The target was the flagellar motor switch protein FliN from Hippea.

Target sequence: MNPNREKIKKEFEKYFDIPLKMVFDLATTQVKVKDLLKWKEGDIIETNKMAGEYININIENKPLGMGEVIVLDNKFAIRITNIFTKDDLMELNVK

Starting minibinder: DEQQEVLEKALKAKSADEAEDVLEEAFEKLNQAQAKLNEAEASGKGSKATIEALERLIRSWLVIVIYAWRSLNKMEEEEEEEN

In silico complex, binder last:
């Protein structure tokens, strides 16, 4: 056991119970003001997101990874399909 | 922005020693934010807005620590595989 790692782990553990906010981005689209003003209940907003495409998983507004929407006991759930590595995060230009 | 600078150091670290230094820097910032929250709560003079801002600051730094932690673990695994 690395003694320095154990010290760091103990310090980290005092923060383990802090809740973090997760957000799952289903899709993003744009709308013109003239179209927005015409919207009523029942209208459908189309997106370019294909069924089965992976969605973004974010934690405190930073990218964590990708997932897919599934249905579990009649509830929406997210299956994590990828957790970003540092190389992934560098390519995403996370700032 | 101090958080962005620390995050970039964590992502660009090229050795486990460098990654550990960045992790320690991120922990220092997290501990400082926690200490400020403790002081505001103990004094009874912290406004609700100040308390909430410090809590957001703690959560933001905690995510940076998590990224640095994962980066360090990954680099140590790679160095062990090469040896």
């Amino acid at each position: 056991m690395n003694p320095n790692r154990e010290k760091i782990k103990k310090e980290f553990e005092k923060y383990f119970d802090i809740p973090l906010k997760m957000v799952f981005d289903l899709a993003t689209t744009q709308v013109k003001v003239k179209d927005l003003l015409k919207w009523k209940e029942g209208d459908i907003i189309e997106t370019n997101k294909m069924a089965g495409e992976y969605i973004n998983i974010n934690i405190e507004n930073k990218p964590l990874g990708m997932g897919e929407v599934i249905v579990l006991d009649n509830k929406f759930a997210i299956r994590i399909t990828n957790i970003f590595t540092k190389d992934d995060l560098m390519e995403l230009n996370v700032k | 922005d101090e958080q962005q600078e620390v995050l970039e150091k964590a992502l660009k670290a090229k050795s486990a020693d460098e990654a550990e230094d960045v992790l320690e820097e991120a922990f220092e910032k997290l501990n400082q934010a926690q200490a400020k929250l403790n002081e505001a709560e103990a004094s009874g003079k912290g406004s609700k807005a100040t308390i909430e801002a410090l809590e957001r600051l703690i959560r933001s730094w905690l995510v940076i620590v998590i990224y640095a932690w994962r980066s360090l673990n990954k680099m140590e695994e790679e160095e062990e595989e090469e040896n």

Every structure and outcome here was computed, and none was confirmed by experiment.

The first mutant, p.Phe27Tyr + p.Arg59Phe, was far less likely to bind, by the model, so the starting binder remained the working design. Phe27, on the binder's second helix, had rested against target Ile8, Glu11 and Phe12. Arg59, on its third, had touched target Leu20 and formed a salt bridge with Glu60. Burying a hydroxyl or losing that charge pair could have been costly, but the mutant could not be placed reliably enough to tell.

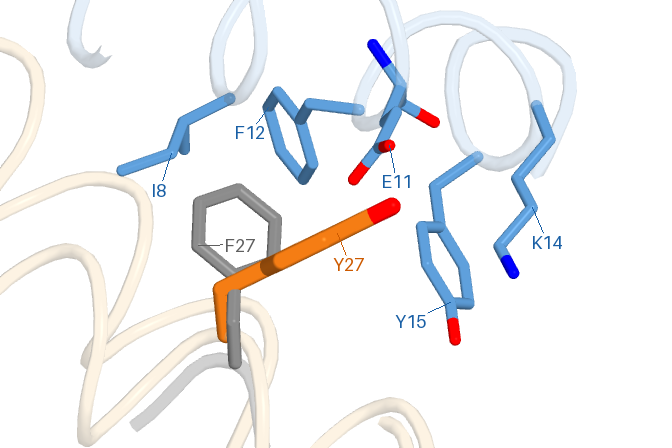
The p.Phe27Tyr edit near target Ile8, Glu11, Phe12 and Tyr15, with the old side chain gray, the new one orange and target residues blue. Only one of the repeated predictions is pictured each time, with dashes for its possible hydrogen bonds; the text follows the consensus of the predictions, so the two can differ.

With p.Gln4Asn + p.Ile58Met, predicted binding was about the same, and neither edit was kept. On the binder's first helix, the shorter Asn4 lost glutamine's hydrogen bond to the backbone of target Val94 and its contact with Lys95. Met58 settled against target Tyr15 and Ile18, where isoleucine had only grazed Ile18, so gain and loss may have cancelled.

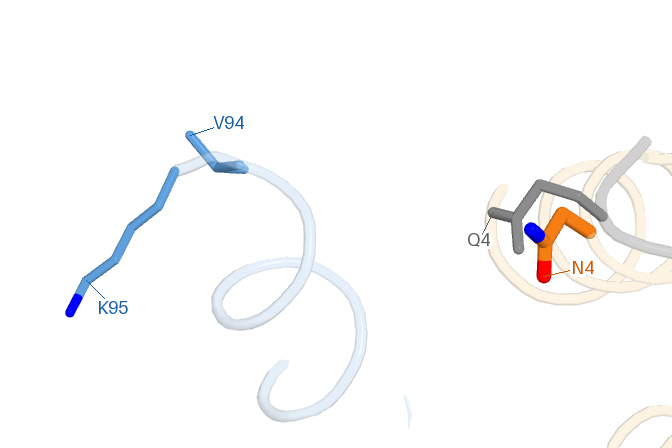
The p.Gln4Asn edit beside target Val94 and Lys95.

The modelled interaction got weaker with p.Ala13Glu + p.Ile64Trp. Binder Ala13, in a loop, had made a backbone hydrogen bond to target Lys86, which Glu13 did not maintain. The bulky Trp64 lay against target Val94 instead of Lys62. Binder Leu11 also came away from target Lys86, Leu89 and Met90, suggesting that this whole edge had been unsettled.

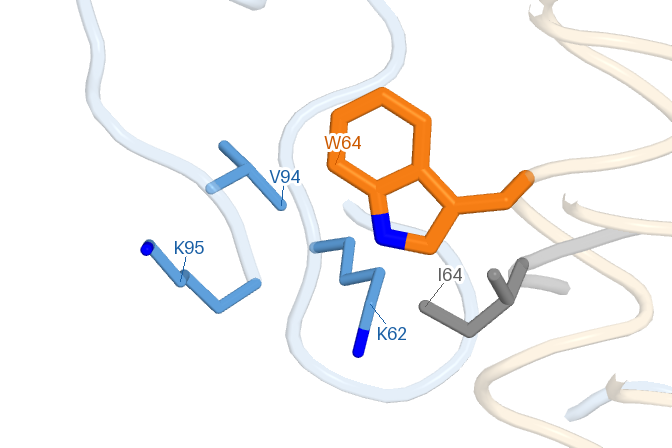
The p.Ile64Trp edit with target Lys62, Val94 and Lys95.

Mutant p.Phe27Ala + p.Glu76Phe was predicted to bind more weakly than the working design. Alanine's methyl group could not replace the ring's contacts with target Ile8, Glu11 and Phe12. Late in the third helix, Phe76 leaned on target Asn4 and Arg5 but gave up glutamate's salt bridge to Arg5. Either loss could have contributed.

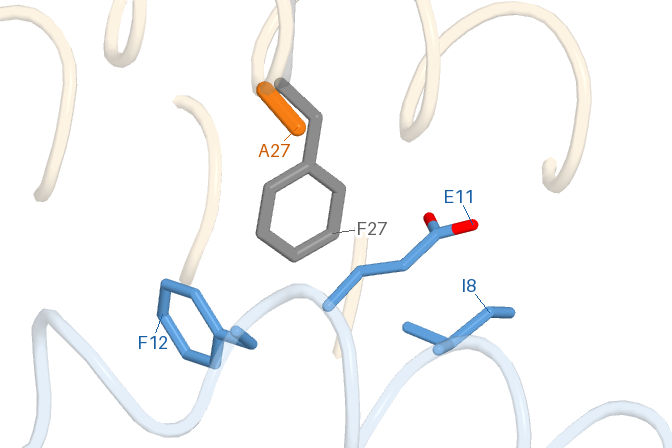
The p.Phe27Ala edit facing target Ile8, Glu11 and Phe12.

Next, p.Glu24Leu + p.Gln34Phe left the modelled interaction essentially unchanged and was set aside. Leu24 made fuller contact with target Asn4 and Ile8 than glutamate had, while Phe34 kept glutamine's contact with target Tyr15 and added Lys14. However, binder Leu62, Val63 and Ile64 each lost a contact, perhaps offsetting the extra packing.

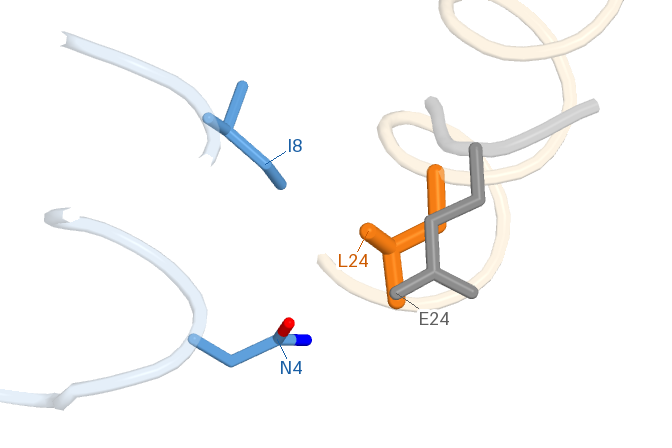
The p.Glu24Leu edit beside target Asn4 and Ile8.

Predicted binding was weaker for p.Arg59Asp + p.Ile64Phe. Asp59 still touched target Leu20 and Glu60, but put a negative charge next to Glu60, where arginine had supplied a positive one. Repulsion was a plausible cause, though Phe64, which lay against target Lys62 as isoleucine had, could not be ruled out.

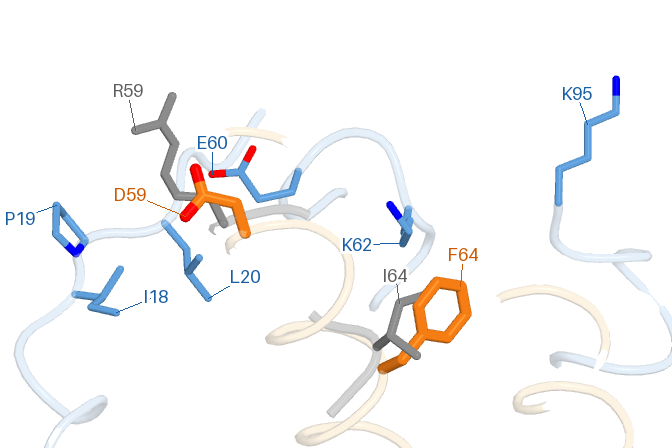
The p.Arg59Asp and p.Ile64Phe edits near target Leu20, Glu60 and Lys62.

The pair p.Arg70Ser + p.Glu76Asn made little difference to predicted binding and was not retained. Ser70 lost arginine's hydrogen bond to the backbone of target Phe84, and neutral Asn76 merely brushed target Arg5 in place of a salt bridge. Both polar links seemed dispensable, possibly because water competes well for such groups.

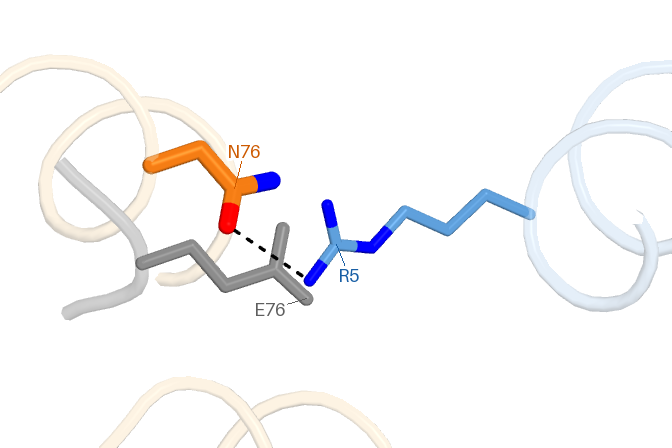
The p.Glu76Asn edit beside target Arg5.

Mutant p.Leu11Phe + p.Phe27Met was predicted to bind more tightly and became the working design. Phe11 offered a larger hydrophobic surface to the same target residues, Lys86, Leu89 and Met90. Flexible Met27 kept target Glu11 and Phe12 while trading Ile8 for Tyr15. Binder Leu7 and Tyr67 also reached target Lys95 and Val94, respectively. A closer fit was a reasonable explanation, though neither edit was tested alone.

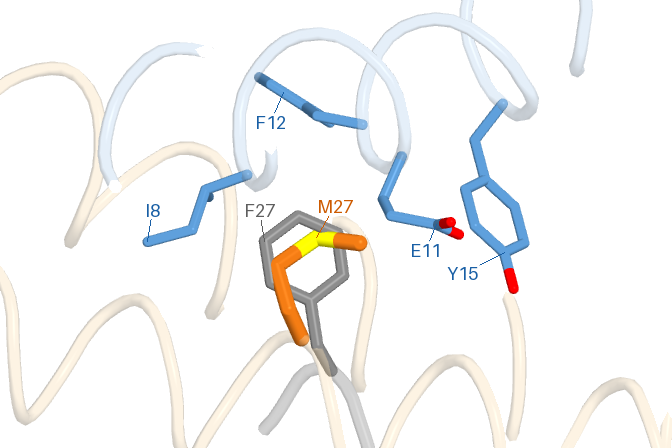
The p.Phe27Met edit among target Ile8, Glu11, Phe12 and Tyr15.

Against this new working design, p.Leu30Phe + p.Ile66Val made the modelled interaction much weaker. Phe30 touched target Tyr15, as leucine had, but the smaller Val66 lost target Phe12 and only skimmed Leu20. Binder Gln34 also parted from target Tyr15. Crowding at one position or a gap at the other may have spoiled the hydrophobic fit.

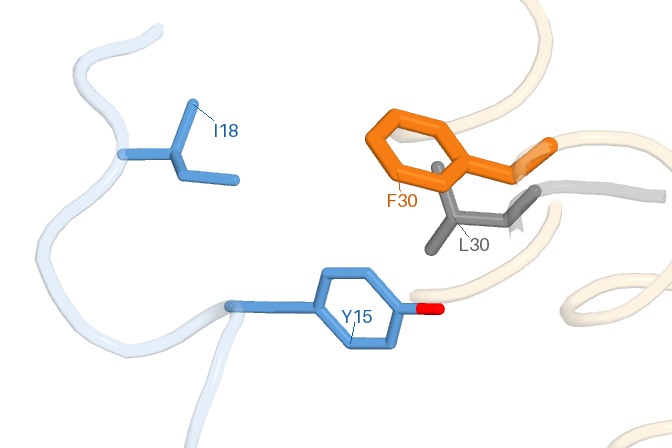
The p.Leu30Phe edit near target Tyr15 and Ile18.

With p.Phe11Leu + p.Val65Lys, predicted binding was far weaker. Restored Leu11 still met target Lys86, Leu89 and Met90, and Lys65 took over valine's contact with target Phe12. The contacts alone explained little. Pressing a charged residue into a hydrophobic patch may have been costly, but reversing the earlier edit could also have mattered.

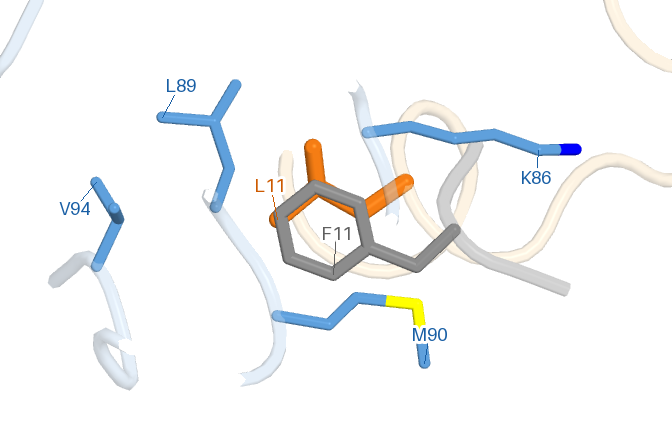
The p.Phe11Leu edit with target Lys86, Leu89, Met90 and Val94.

The modelled interaction got stronger with p.Ala10Leu + p.Asn73Asp, and both edits joined the working design. Leu10 lay against target Lys86, which alanine had scarcely reached; lysine's long hydrocarbon stem can make a good partner for leucine. Asn73 had no stable contact at this stage, whereas Asp73 formed a salt bridge with target Arg5. Binder Ser71 and Lys74 also gained contacts with target Lys86 and Thr85, respectively. Packing, charge pairing or both may have helped.

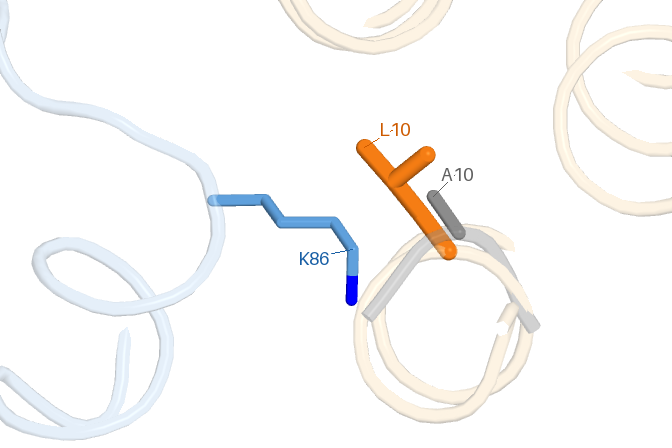
The p.Ala10Leu edit beside target Lys86.

By the model, p.Leu23Pro + p.Ser71Gln was less likely to bind than the updated working design. Pro23 lost leucine's contact with target Ile8, and proline tends to disrupt a helix. Gln71 added a backbone hydrogen bond to serine's contact with target Lys86, but binder Leu10 slipped off that lysine. The new bond apparently could not make up for the losses.

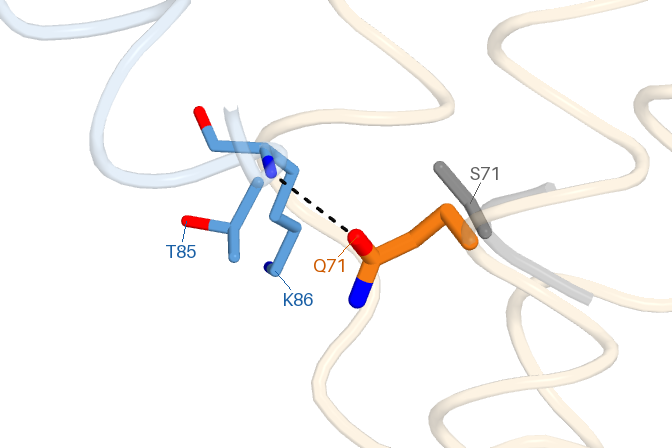
The p.Ser71Gln edit near target Thr85 and Lys86.

Predicted binding held steady with p.Asp1Ser + p.Met75Phe, and the working design stayed as it was. The binder's first residue had no lasting target contact in either form. Phe75 rested on target Lys86 as methionine had, so the ring found no new partner.

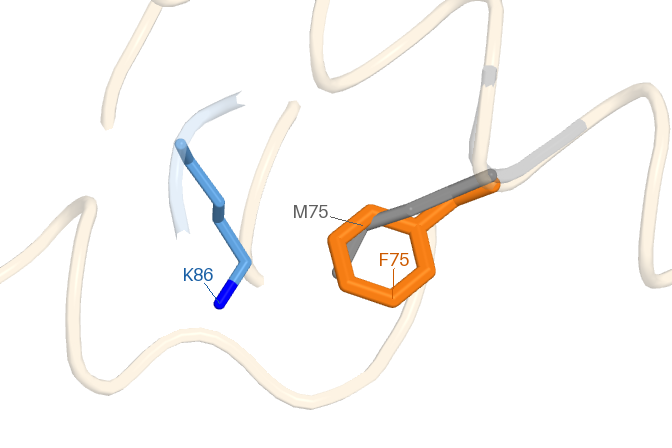
The p.Met75Phe edit beside target Lys86.

Mutant p.Glu24Trp + p.Ile58Trp was predicted to bind more weakly. Trp24 kept contact with target Ile8 but lost the hydrogen bond that glutamate now made to Asn4. Trp58 reached target Tyr15 and Ile18, as methionine had earlier, while binder Arg59, Ile64 and Trp69 each lost a contact. The large rings may have disturbed the surrounding fit, despite new salt bridges to target Arg5.

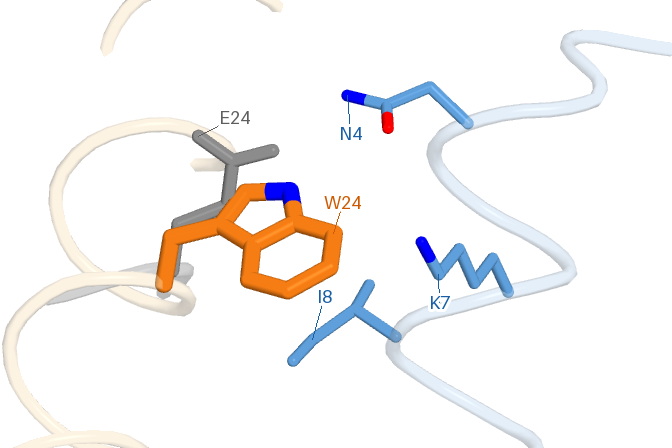
The p.Glu24Trp edit with target Asn4, Lys7 and Ile8.

For p.Leu30Val + p.Leu62Val, the modelled interaction was about as strong as before, and both leucines stayed. Val30 kept target Tyr15 and added Phe12, while Val62 kept target Phe12 and exchanged Tyr15 and Ile18 for Leu20. The patch seemed to accommodate smaller side chains here that remained hydrophobic.

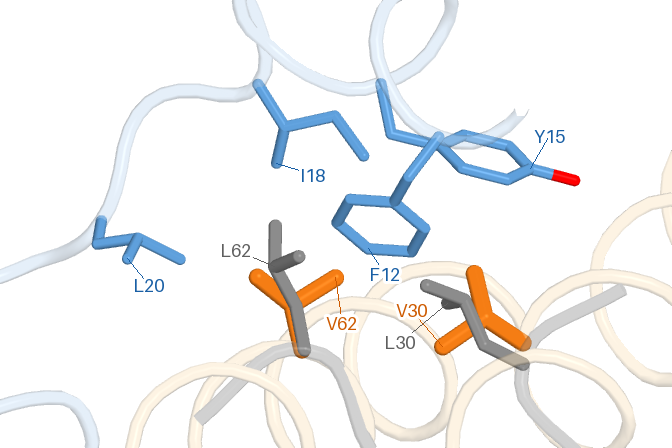
The p.Leu30Val and p.Leu62Val edits among target Phe12, Tyr15, Ile18 and Leu20.

Predicted binding barely moved with p.Asn31His + p.Arg59Asn, which was not adopted. His31 lost asparagine's hydrogen bond to target Tyr15. Asn59 lost arginine's bond to the backbone of target Pro19 but still touched Leu20 and Glu60. A positive charge therefore seemed unnecessary at position 59, although a negative one might still be harmful.

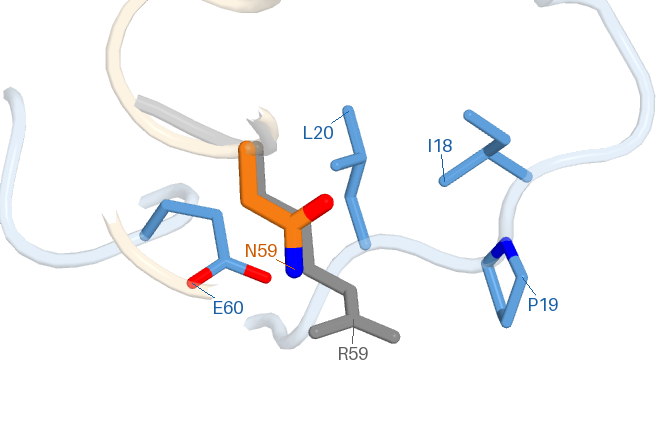
The p.Arg59Asn edit near target Pro19, Leu20 and Glu60.

The best design overall carried p.Ala10Leu + p.Leu11Phe + p.Phe27Met + p.Asn73Asp. It was predicted to bind much more tightly than the starting binder, with a confidently modelled interface.

Final sequence: DEQQEVLEKLFKAKSADEAEDVLEEAMEKLNQAQAKLNEAEASGKGSKATIEALERLIRSWLVIVIYAWRSLDKMEEEEEEEN

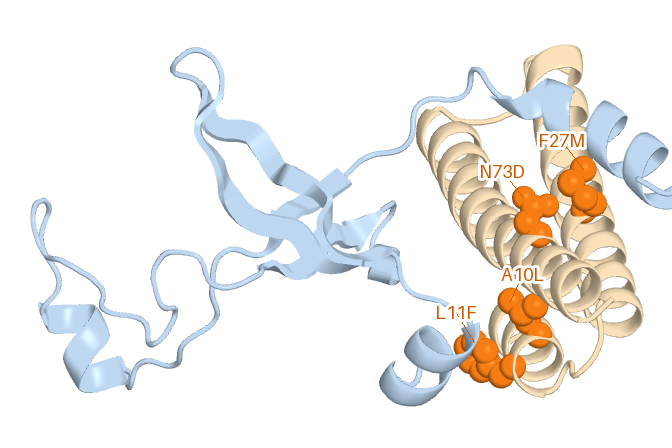
The final complex, with the target pale blue, the binder pale orange and side chains that differ from the start as orange spheres.

For this target, the predictions favored hydrophobic cover over FliN's Ile8, Phe12, Tyr15 and Ile18. The binder supplied it through Leu23, Met27, Leu30, Leu62, Val65 and Trp69, with valine tolerated at positions 30 and 62 together. They also favored binder Leu10 and Phe11 against target Lys86, Leu89 and Met90, next to Ala13's backbone hydrogen bond, and an acidic side chain at binder position 73 facing target Arg5. Binder Val63, Ile64 and Tyr67 covered target Lys62, while the polar links from positions 4, 31, 70 and 76 looked less essential.

Because edits came in pairs, the warnings were tentative. The predictions argued against a charge at binder position 65, an acid at 59 beside target Glu60, proline at 23, and alanine or tyrosine at 27. They also discouraged shrinking Ile66 and placing aromatic rings at 24, 30, 58, 59 or 64. Well-fitted side chains generally fared better in the model than sheer bulk.